# Editing a minibinder against a cell wall hydrolase

The target is a cell wall hydrolase: MLDVAAVMCMSLTMYHEARGEPIPGQVAVGYVLYRRADFNQKKICSETFKADQFEWTQKTKYIPPYSQLKPFVLLSEKIIKQEIKDSSKGASYFHNVSMPNQWGMKPRAVINNHVFY

The starting minibinder is: QIEIDPDIKSADELEEWAEENGLDVELAEKWFGEAAEVIEEEAGDPDNPFRNAILQLLAPLVMDILIEDRARRRRQ

Computed backbone of the complex, before any changes:
């Protein structure tokens, strides 16, 4: 069964972090969040709002209307049910390609503007 | 074909919408209340306008999940 709060938090995260990315990049961001929550829907929102994890929770002054969020709601449902491929290839972190590799790790995937570790 | 009403934002309006569309009113109430409680706890300061803006998305989200849940049950 889908947890409504989990879908909301994942959808908002994908909107703010990946709305300009291709669908595989959006899915990858959703899976990073889900993996950080130990694949537990009940931990998705606490992980989302945890300090220093997702910048949008601290800096954004904008929450989209539902019509703009709905594509991400549909993707979030598939990610939570694990009915779509994890395009991050098991990543727990990501950053923009313009940033240096701060962790010294080999990337698991590079999708458009994001590098996933 | 059941359509969401994006202008509905309160639990009472959501429950009326669910009843009008033959959907599970008790489930609508339960899902809205549980999600609102999580957002209120996790999004921080009750005076934060982001928290209230997020809460205003819950009713249409519950509508979409109720519609999807009904459709899924009918396929099984």
């Amino acid at each position: 069964m889908l947890d409504v709060a989990a879908v909301m938090c994942m959808s908002l995260t994908m909107y703010h972090e990946a709305r300009g990315e291709p669908i595989p990049g959006q899915v990858a961001v959703g899976y990073v969040l889900y993996r950080r929550a130990d694949f537990n829907q009940k931990k998705i929102c606490s992980e989302t709002f945890k300090a220093d994890q997702f910048e949008w929770t601290q800096k954004t002054k904008y929450i989209p209307p539902y019509s703009q969020l709905k594509p991400f709601v549909l993707l979030s449902e598939k990610i939570i049910k694990q009915e779509i491929k994890d395009s991050s290839k098991g990543a727990s972190y990501f950053h923009n390609v313009s940033m240096p590799n701060q962790w010294g790790m080999k990337p698991r995937a590079v999708i458009n503007n994001h590098v996933f570790y | 074909q059941i359509e969401i009403d994006p202008d509905i934002k309160s639990a009472d309006e959501l429950e009326e919408w669910a009843e009008e569309n033959g959907l599970d009113v008790e489930l609508a109430e339960k899902w809205f209340g549980e999600a609102a409680e999580v957002i209120e706890e996790e999004a921080g300061d009750p005076d934060n306008p982001f928290r209230n803006a997020i809460l205003q998305l819950l009713a249409p989200l519950v509508m979409d999940i109720l519609i999807e849940d009904r459709a899924r049950r009918r396929r099984q």

Every structure and every change in binding here is predicted, not measured.

## Binder helices 2 and 3

The starting binder is our working design, the reference for comparisons. Would you expect its edits K9->E and A53->G to destabilise the complex?

Prediction: No, stability likely stays about the same. Binder loop position 9 makes no lasting contact with either charge. In helix 3, losing the methyl of A53 leaves only a faint touch on target I63, apparently at little cost. Neither edit is kept.

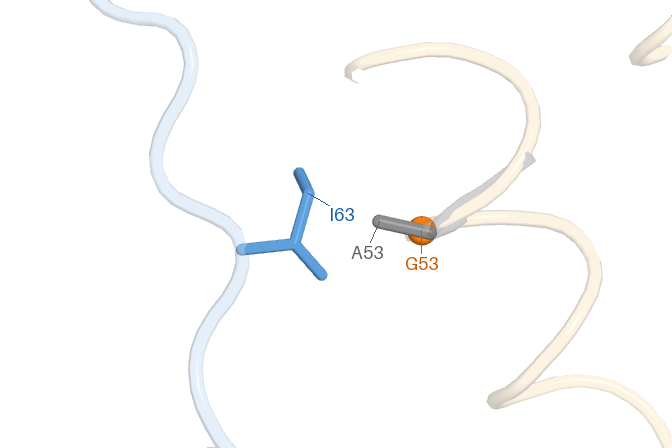
A53->G beside target I63, with the old side chain in gray, the new in orange and the target's residues in blue. The close-ups each come from a single predicted structure, whose polar contacts are dashed; the text counts only contacts that most of the models share.

True or false: compared with the working design, W31->L, E42->F and L58->T change binding very little.

Prediction: False; binding deteriorates. In helix 2, leucine preserves W31's contacts with target M1 and V4, but phenylalanine only grazes target C45, where E42 lay against C45, S46 and F49. In helix 3, the shorter, polar threonine nearly loses target M8. Either loss could matter.

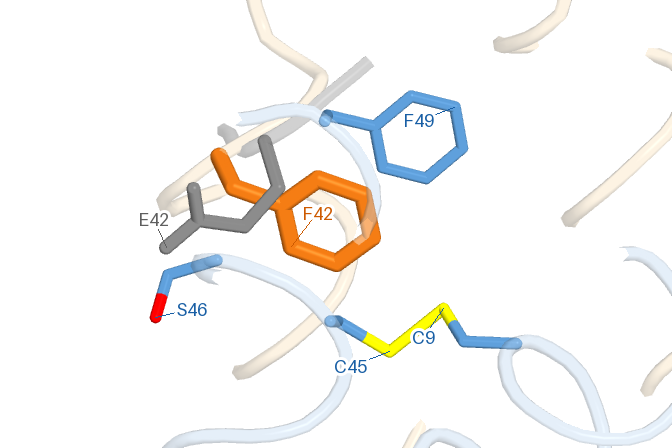
E42->F with target C9, C45, S46 and F49.

Is binding gained or reduced with V38->F, I54->L and D64->W?

Prediction: Greatly reduced. Phenylalanine in helix 2 adds a contact with target C9, while leucine in helix 3 loses target L12. Further along helix 3, tryptophan reaches target V73 and L74 but gives up D64's hydrogen bond to target Y66 and salt bridge with target K70. The new hydrophobic contacts may be poor compensation.

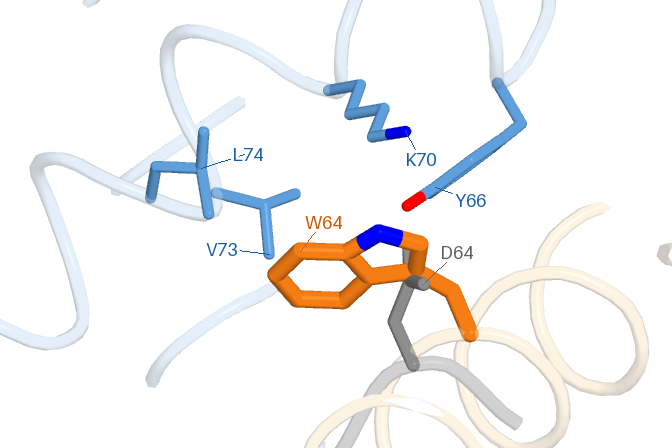
D64->W with target Y66, K70, V73 and L74.

Would you expect E42->R and F50->L to destabilise the complex?

Prediction: No, stability is likely about unchanged. Arginine still lies against target C45 and S46, though not F49, which suggests that binder position 42 need not be acidic. At the start of helix 3, leucine keeps target I63 and trades T60 for W56, T57 and K61. The working design stays.

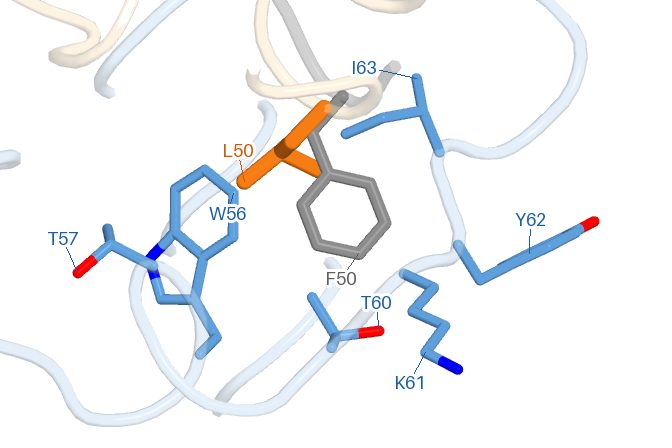
F50->L with target W56, T57, T60, K61 and I63.

## The surfaces around target Y66, M8 and C45

True or false: F50->E, L57->I and D64->E, all in helix 3, change binding very little.

Prediction: False; binding deteriorates sharply, and the binder cannot be placed reliably. Glutamate brings charge where F50 met target T60 and I63. Isoleucine alters the shape that L57 presented to target M8, I63, P65 and Y66, and E64 keeps its charge on a longer arm. Without a dependable structure, the cause stays open.

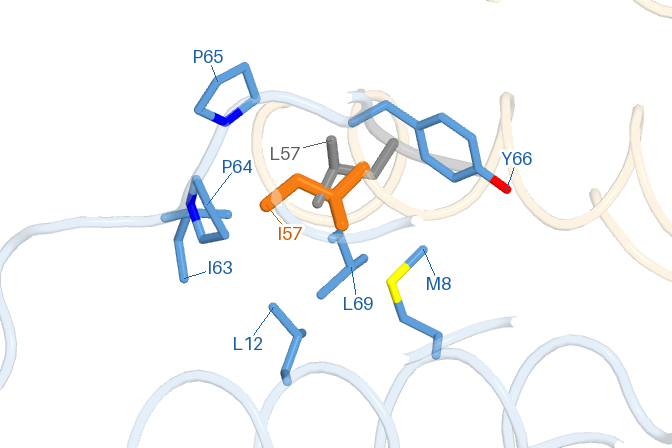
L57->I, laid onto the earlier design's pose, with target M8, I63, P65 and Y66.

Is binding gained or reduced with L57->E, L61->I and D64->P?

Prediction: Greatly reduced, with no trustworthy arrangement of the complex. Binder L61 normally nestles among target V4, V7, M8, Y66 and V73, and isoleucine may fit there poorly. Glutamate puts charge on a hydrophobic face, while proline removes D64's polar bonds and tends to break helices.

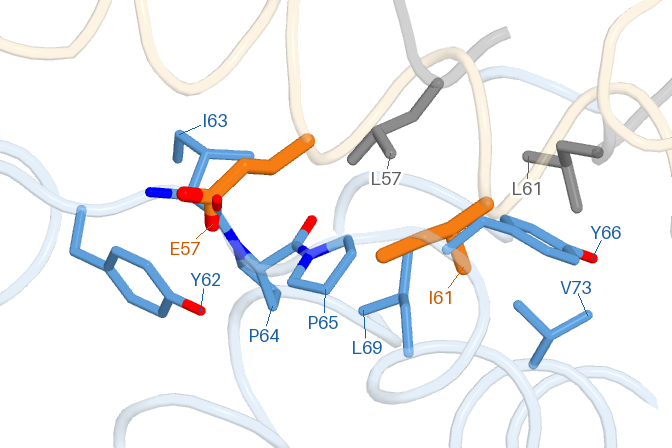
L61->I and L57->E, laid onto the earlier design's pose, with target I63, P65, Y66 and V73.

Would you expect V38->A and E42->D to destabilise the complex?

Prediction: Yes, it is likely much less stable. Both edits shorten side chains in helix 2. V38 rested against target A5 and C45, whereas alanine only brushes A5. Aspartate keeps target C45 and S46 but loses F49. Arginine lost F49 too, in a design that held level, so the space left at binder position 38 is the likelier problem.

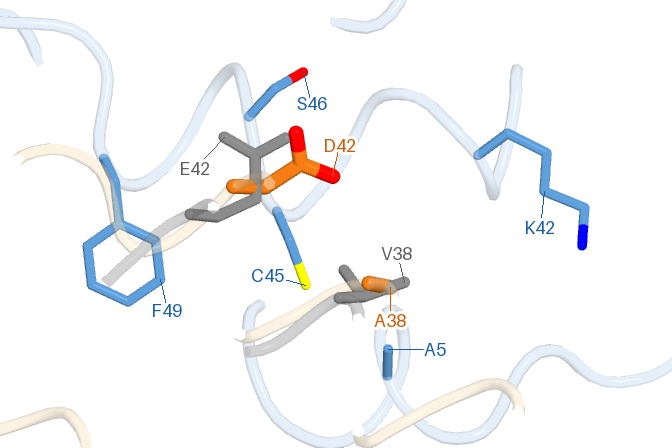
E42->D and V38->A with target A5, C45, S46 and F49.

True or false: W31->Y, L57->A and L58->V change binding very little.

Prediction: False; binding deteriorates. Tyrosine keeps target V4 but loses M1. Alanine retains only target M8 from L57's contacts, and valine scarcely reaches M8. Trimming these side chains together probably leaves the hydrophobic face underfilled.

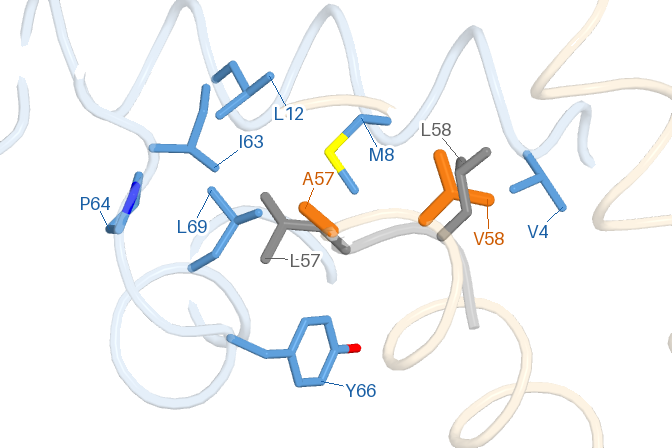
L57->A and L58->V with target V4, M8, I63 and Y66.

## Helix 3 and the loop leading into it

Is binding gained or reduced with N48->D, F50->L and L57->A?

Prediction: Gained. Binder loop residue N48 had no steady partner, but aspartate forms a salt bridge with target K61. L50 again meets target W56, T57, K61 and I63, and A57 touches only target M8. The new charge pair is a plausible cause, though it is not tested alone. All three edits enter the working design.

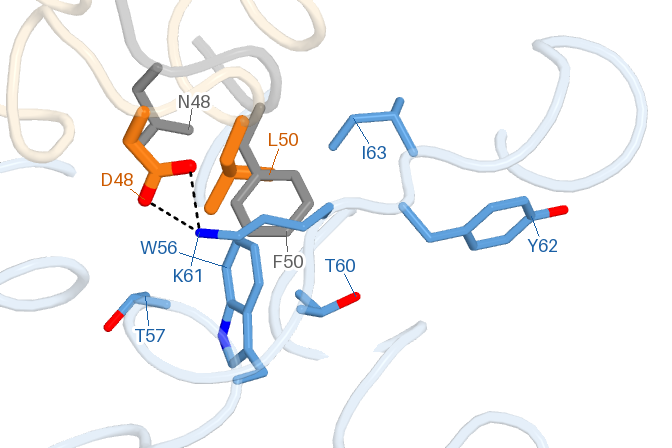
F50->L and N48->D with target W56, T57, K61 and I63.

Would you expect I39->L, L61->A and D64->N to destabilise the complex?

Prediction: Yes, likely severely, and the binder's position becomes uncertain. I39 in helix 2 only skimmed target C9 and C45. The other edits look more consequential: alanine is too short to fill L61's hydrophobic site, and neutral asparagine cannot form a salt bridge with target K70.

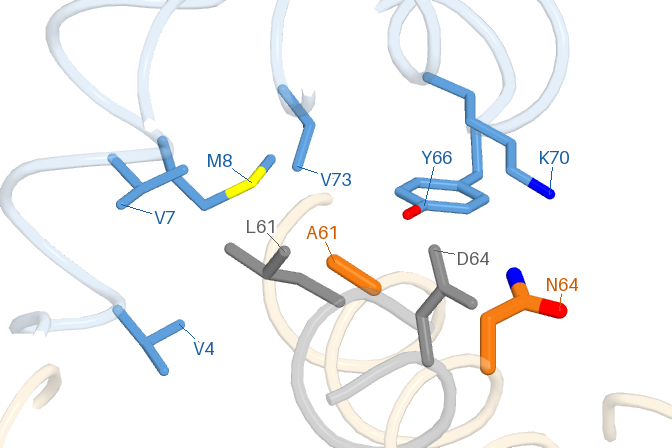
L61->A and D64->N with target V4, V7, M8, Y66, K70 and V73.

True or false: V38->I, P60->I and L61->Q change binding very little.

Prediction: False; binding deteriorates greatly, and no reliable placement emerges. The isoleucines add bulk beside target A5 and C45, and where P60 in helix 3 met target Y66. Glutamine brings a polar amide to L61's hydrophobic site, which may be costly to bury.

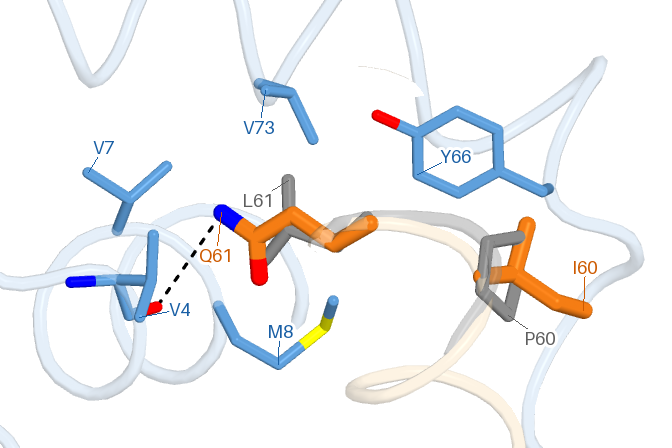
L61->Q and P60->I with target V4, V7, M8, Y66 and V73.

Is binding gained or reduced with I54->E, P60->E and L61->M?

Prediction: Greatly reduced, again without a dependable structure. Binder I54 sat against target L12, F49 and I63, an unpromising place for charge, and the other glutamate replaces the ring beside target Y66. Methionine stays hydrophobic, and its own effect cannot be separated from theirs.

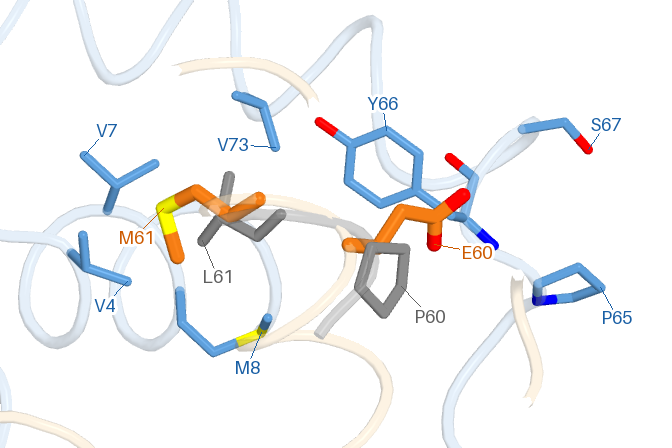
L61->M and P60->E, laid onto the earlier design's pose, with target V4, V7, M8, Y66 and V73.

Would you expect A43->L and A53->G to destabilise the complex?

Prediction: No, the complex is likely stabilised. In the loop after helix 2, leucine offers target F49 more hydrophobic surface than alanine did, and binder E42 gains contact with that ring. G53 hardly reaches target I63. Since A53->G appeared earlier in a design that held level, leucine is the likelier contributor. Both edits join the working design.

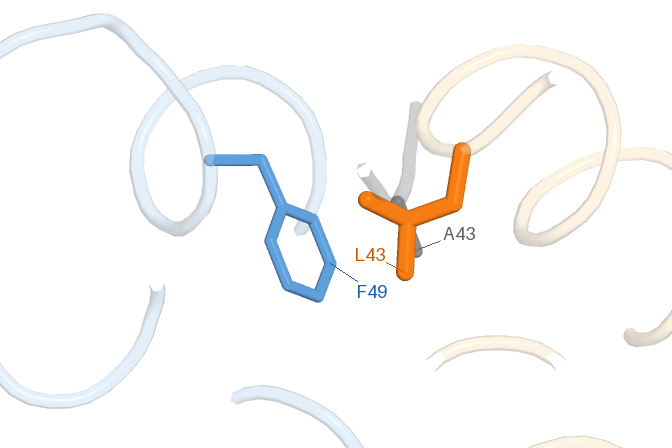
A43->L beside target F49.

## Around the target's first helix and its K61 loop

True or false: I4->E, I39->V and L58->M change binding very little.

Prediction: False; binding deteriorates steeply. Glutamate in the binder's opening loop loses I4's contact with target Y66, and valine drops I39's faint contacts with target C9 and C45. Methionine still meets target M8. Uncovering Y66 may contribute, but these modest changes do not fully explain the drop.

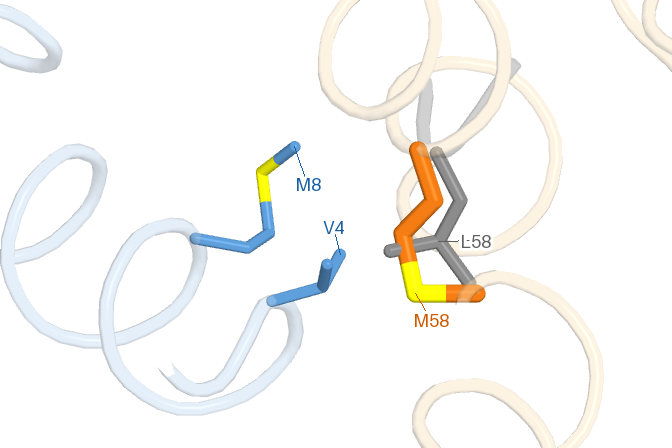
L58->M with target V4 and M8.

Is binding gained or reduced with V38->Y and V62->S?

Prediction: Greatly reduced. Tyrosine keeps target A5 and C45 and hydrogen-bonds to the backbone of target K42, C45 and S46. Serine in helix 3 grazes target V4, as valine did. However, binder E42 loses target F49, binder L50 loses target T57, and binder R72 nears the like-charged target K81. The bulky ring may disturb the wider fit.

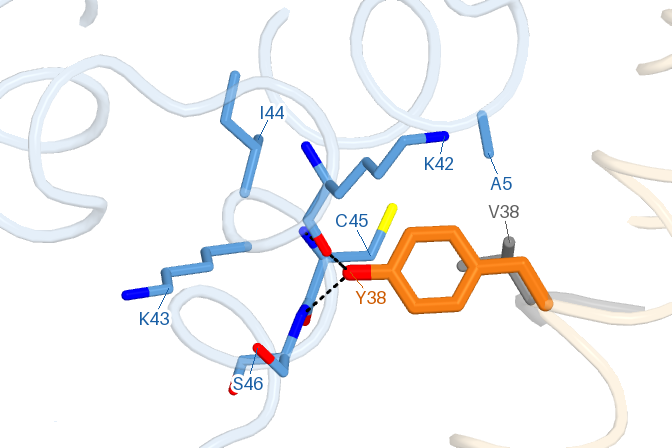
V38->Y with target A5, K42, C45 and S46.

Would you expect I54->D and P60->I to destabilise the complex?

Prediction: Yes, it is likely destabilised. Aspartate keeps target I63 but loses L12 and F49, while I60 still meets target Y66. The binder shifts, bringing its E34 near target D3, another negative charge. A short, charged side chain probably suits I54's hydrophobic site poorly.

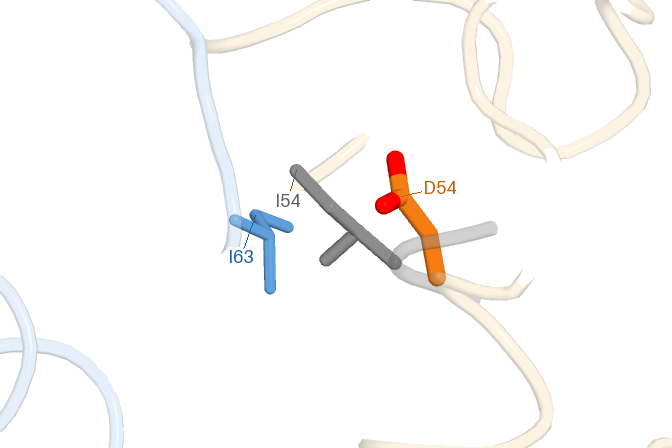
I54->D beside target I63, with the old binder laid onto the new pose.

True or false: W31->Y and L50->N change binding very little.

Prediction: False; binding deteriorates. Tyrosine again loses target M1. Asparagine exchanges L50's contacts with target T57 and K61 for a hydrogen bond to the backbone of target T60, which apparently does not repay the lost packing.

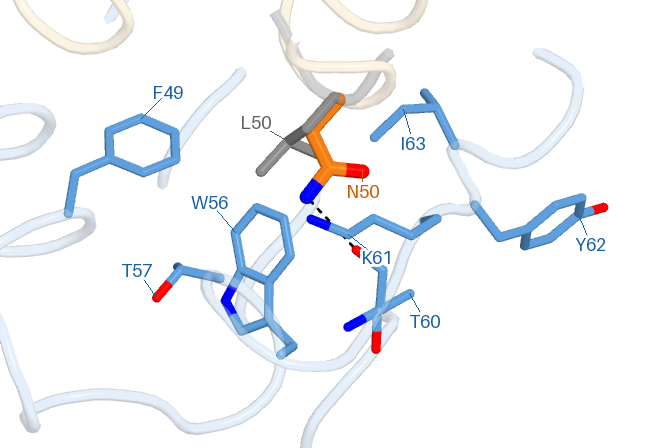
L50->N with target T57, T60 and K61.

Is binding gained or reduced with W31->M, L50->W and D64->I?

Prediction: Greatly reduced. Methionine loses target M1. Tryptophan spreads over target W56, T60, K61 and I63 and hydrogen-bonds to the target backbone, but binder D48 loses its salt bridge. Isoleucine touches target K70 and V73 without D64's polar bonds. Losing both charge pairs may outweigh the added contact.

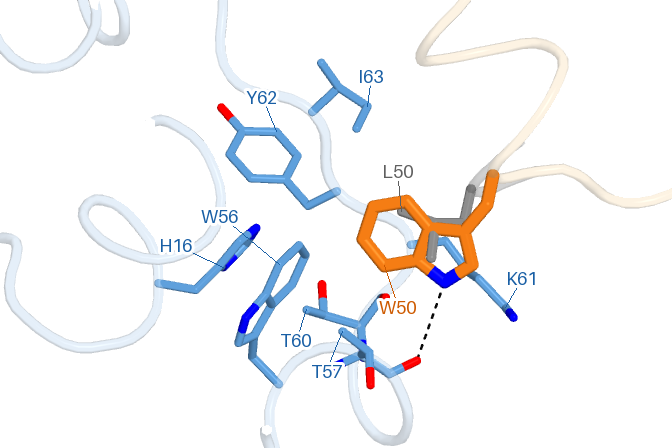
L50->W with target W56, T57, T60, K61 and I63.

Would you expect I54->V, L58->F and D64->M to destabilise the complex?

Prediction: Yes, it is likely far less stable. Valine loses target L12 and F49, while phenylalanine extends from target M8 to V4 and A5. Methionine touches only target V73, abandoning Y66 and K70, and binder L61 also loses Y66. Again, extra bulk does not seem to make up for lost contacts.

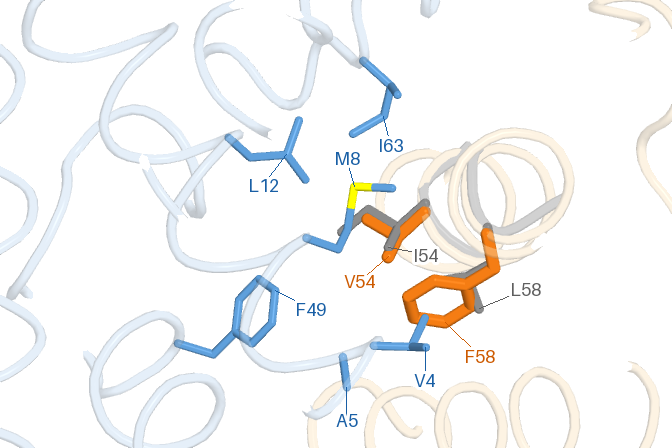
I54->V and L58->F with target V4, A5, M8, L12, F49 and I63.

## The whole interface

The best design by prediction carries A43->L, N48->D, F50->L, A53->G and L57->A, and its modelled interface is a confident one: QIEIDPDIKSADELEEWAEENGLDVELAEKWFGEAAEVIEEELGDPDDPLRNGILQALAPLVMDILIEDRARRRRQ

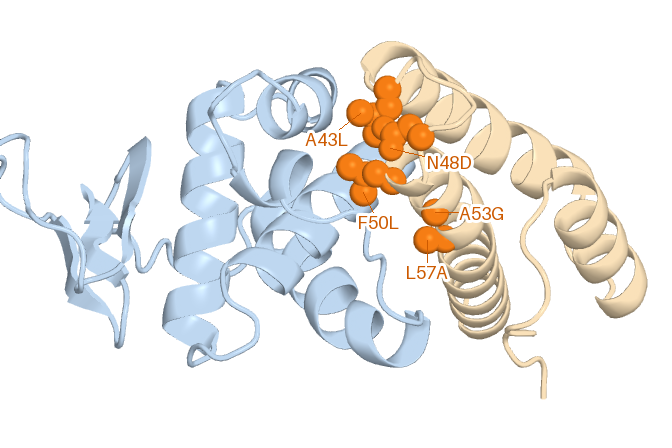
The final complex, with the target pale blue, the binder pale orange and the side chains that differ from the start as orange spheres.

What does this target want from a binder? The edits all come in groups, so advice on single positions is inference. The predictions favor a closely fitted hydrophobic face: binder L61 among target V4, V7, M8, Y66 and V73; binder I54 against target L12, F49 and I63; and binder L58 on target M8. In helix 2, they favor a broad W31 over target M1 and V4, and a compact V38 against target A5 and C45. Leucines at binder positions 43 and 50 suit target F49 and the T57–K61 stretch, respectively.

They also favor aspartates facing the target's lysines: binder D48 with K61, and binder D64 with K70 and the nearby Y66. Every design that replaces D64, L61 or V38 is predicted to bind far more weakly, whereas binder positions 53 and 57 can be small.

The predictions argue against charged or polar groups in the hydrophobic face, against either shrinking or enlarging V38, and against trading a salt bridge for a bulkier side chain that merely touches more of the target.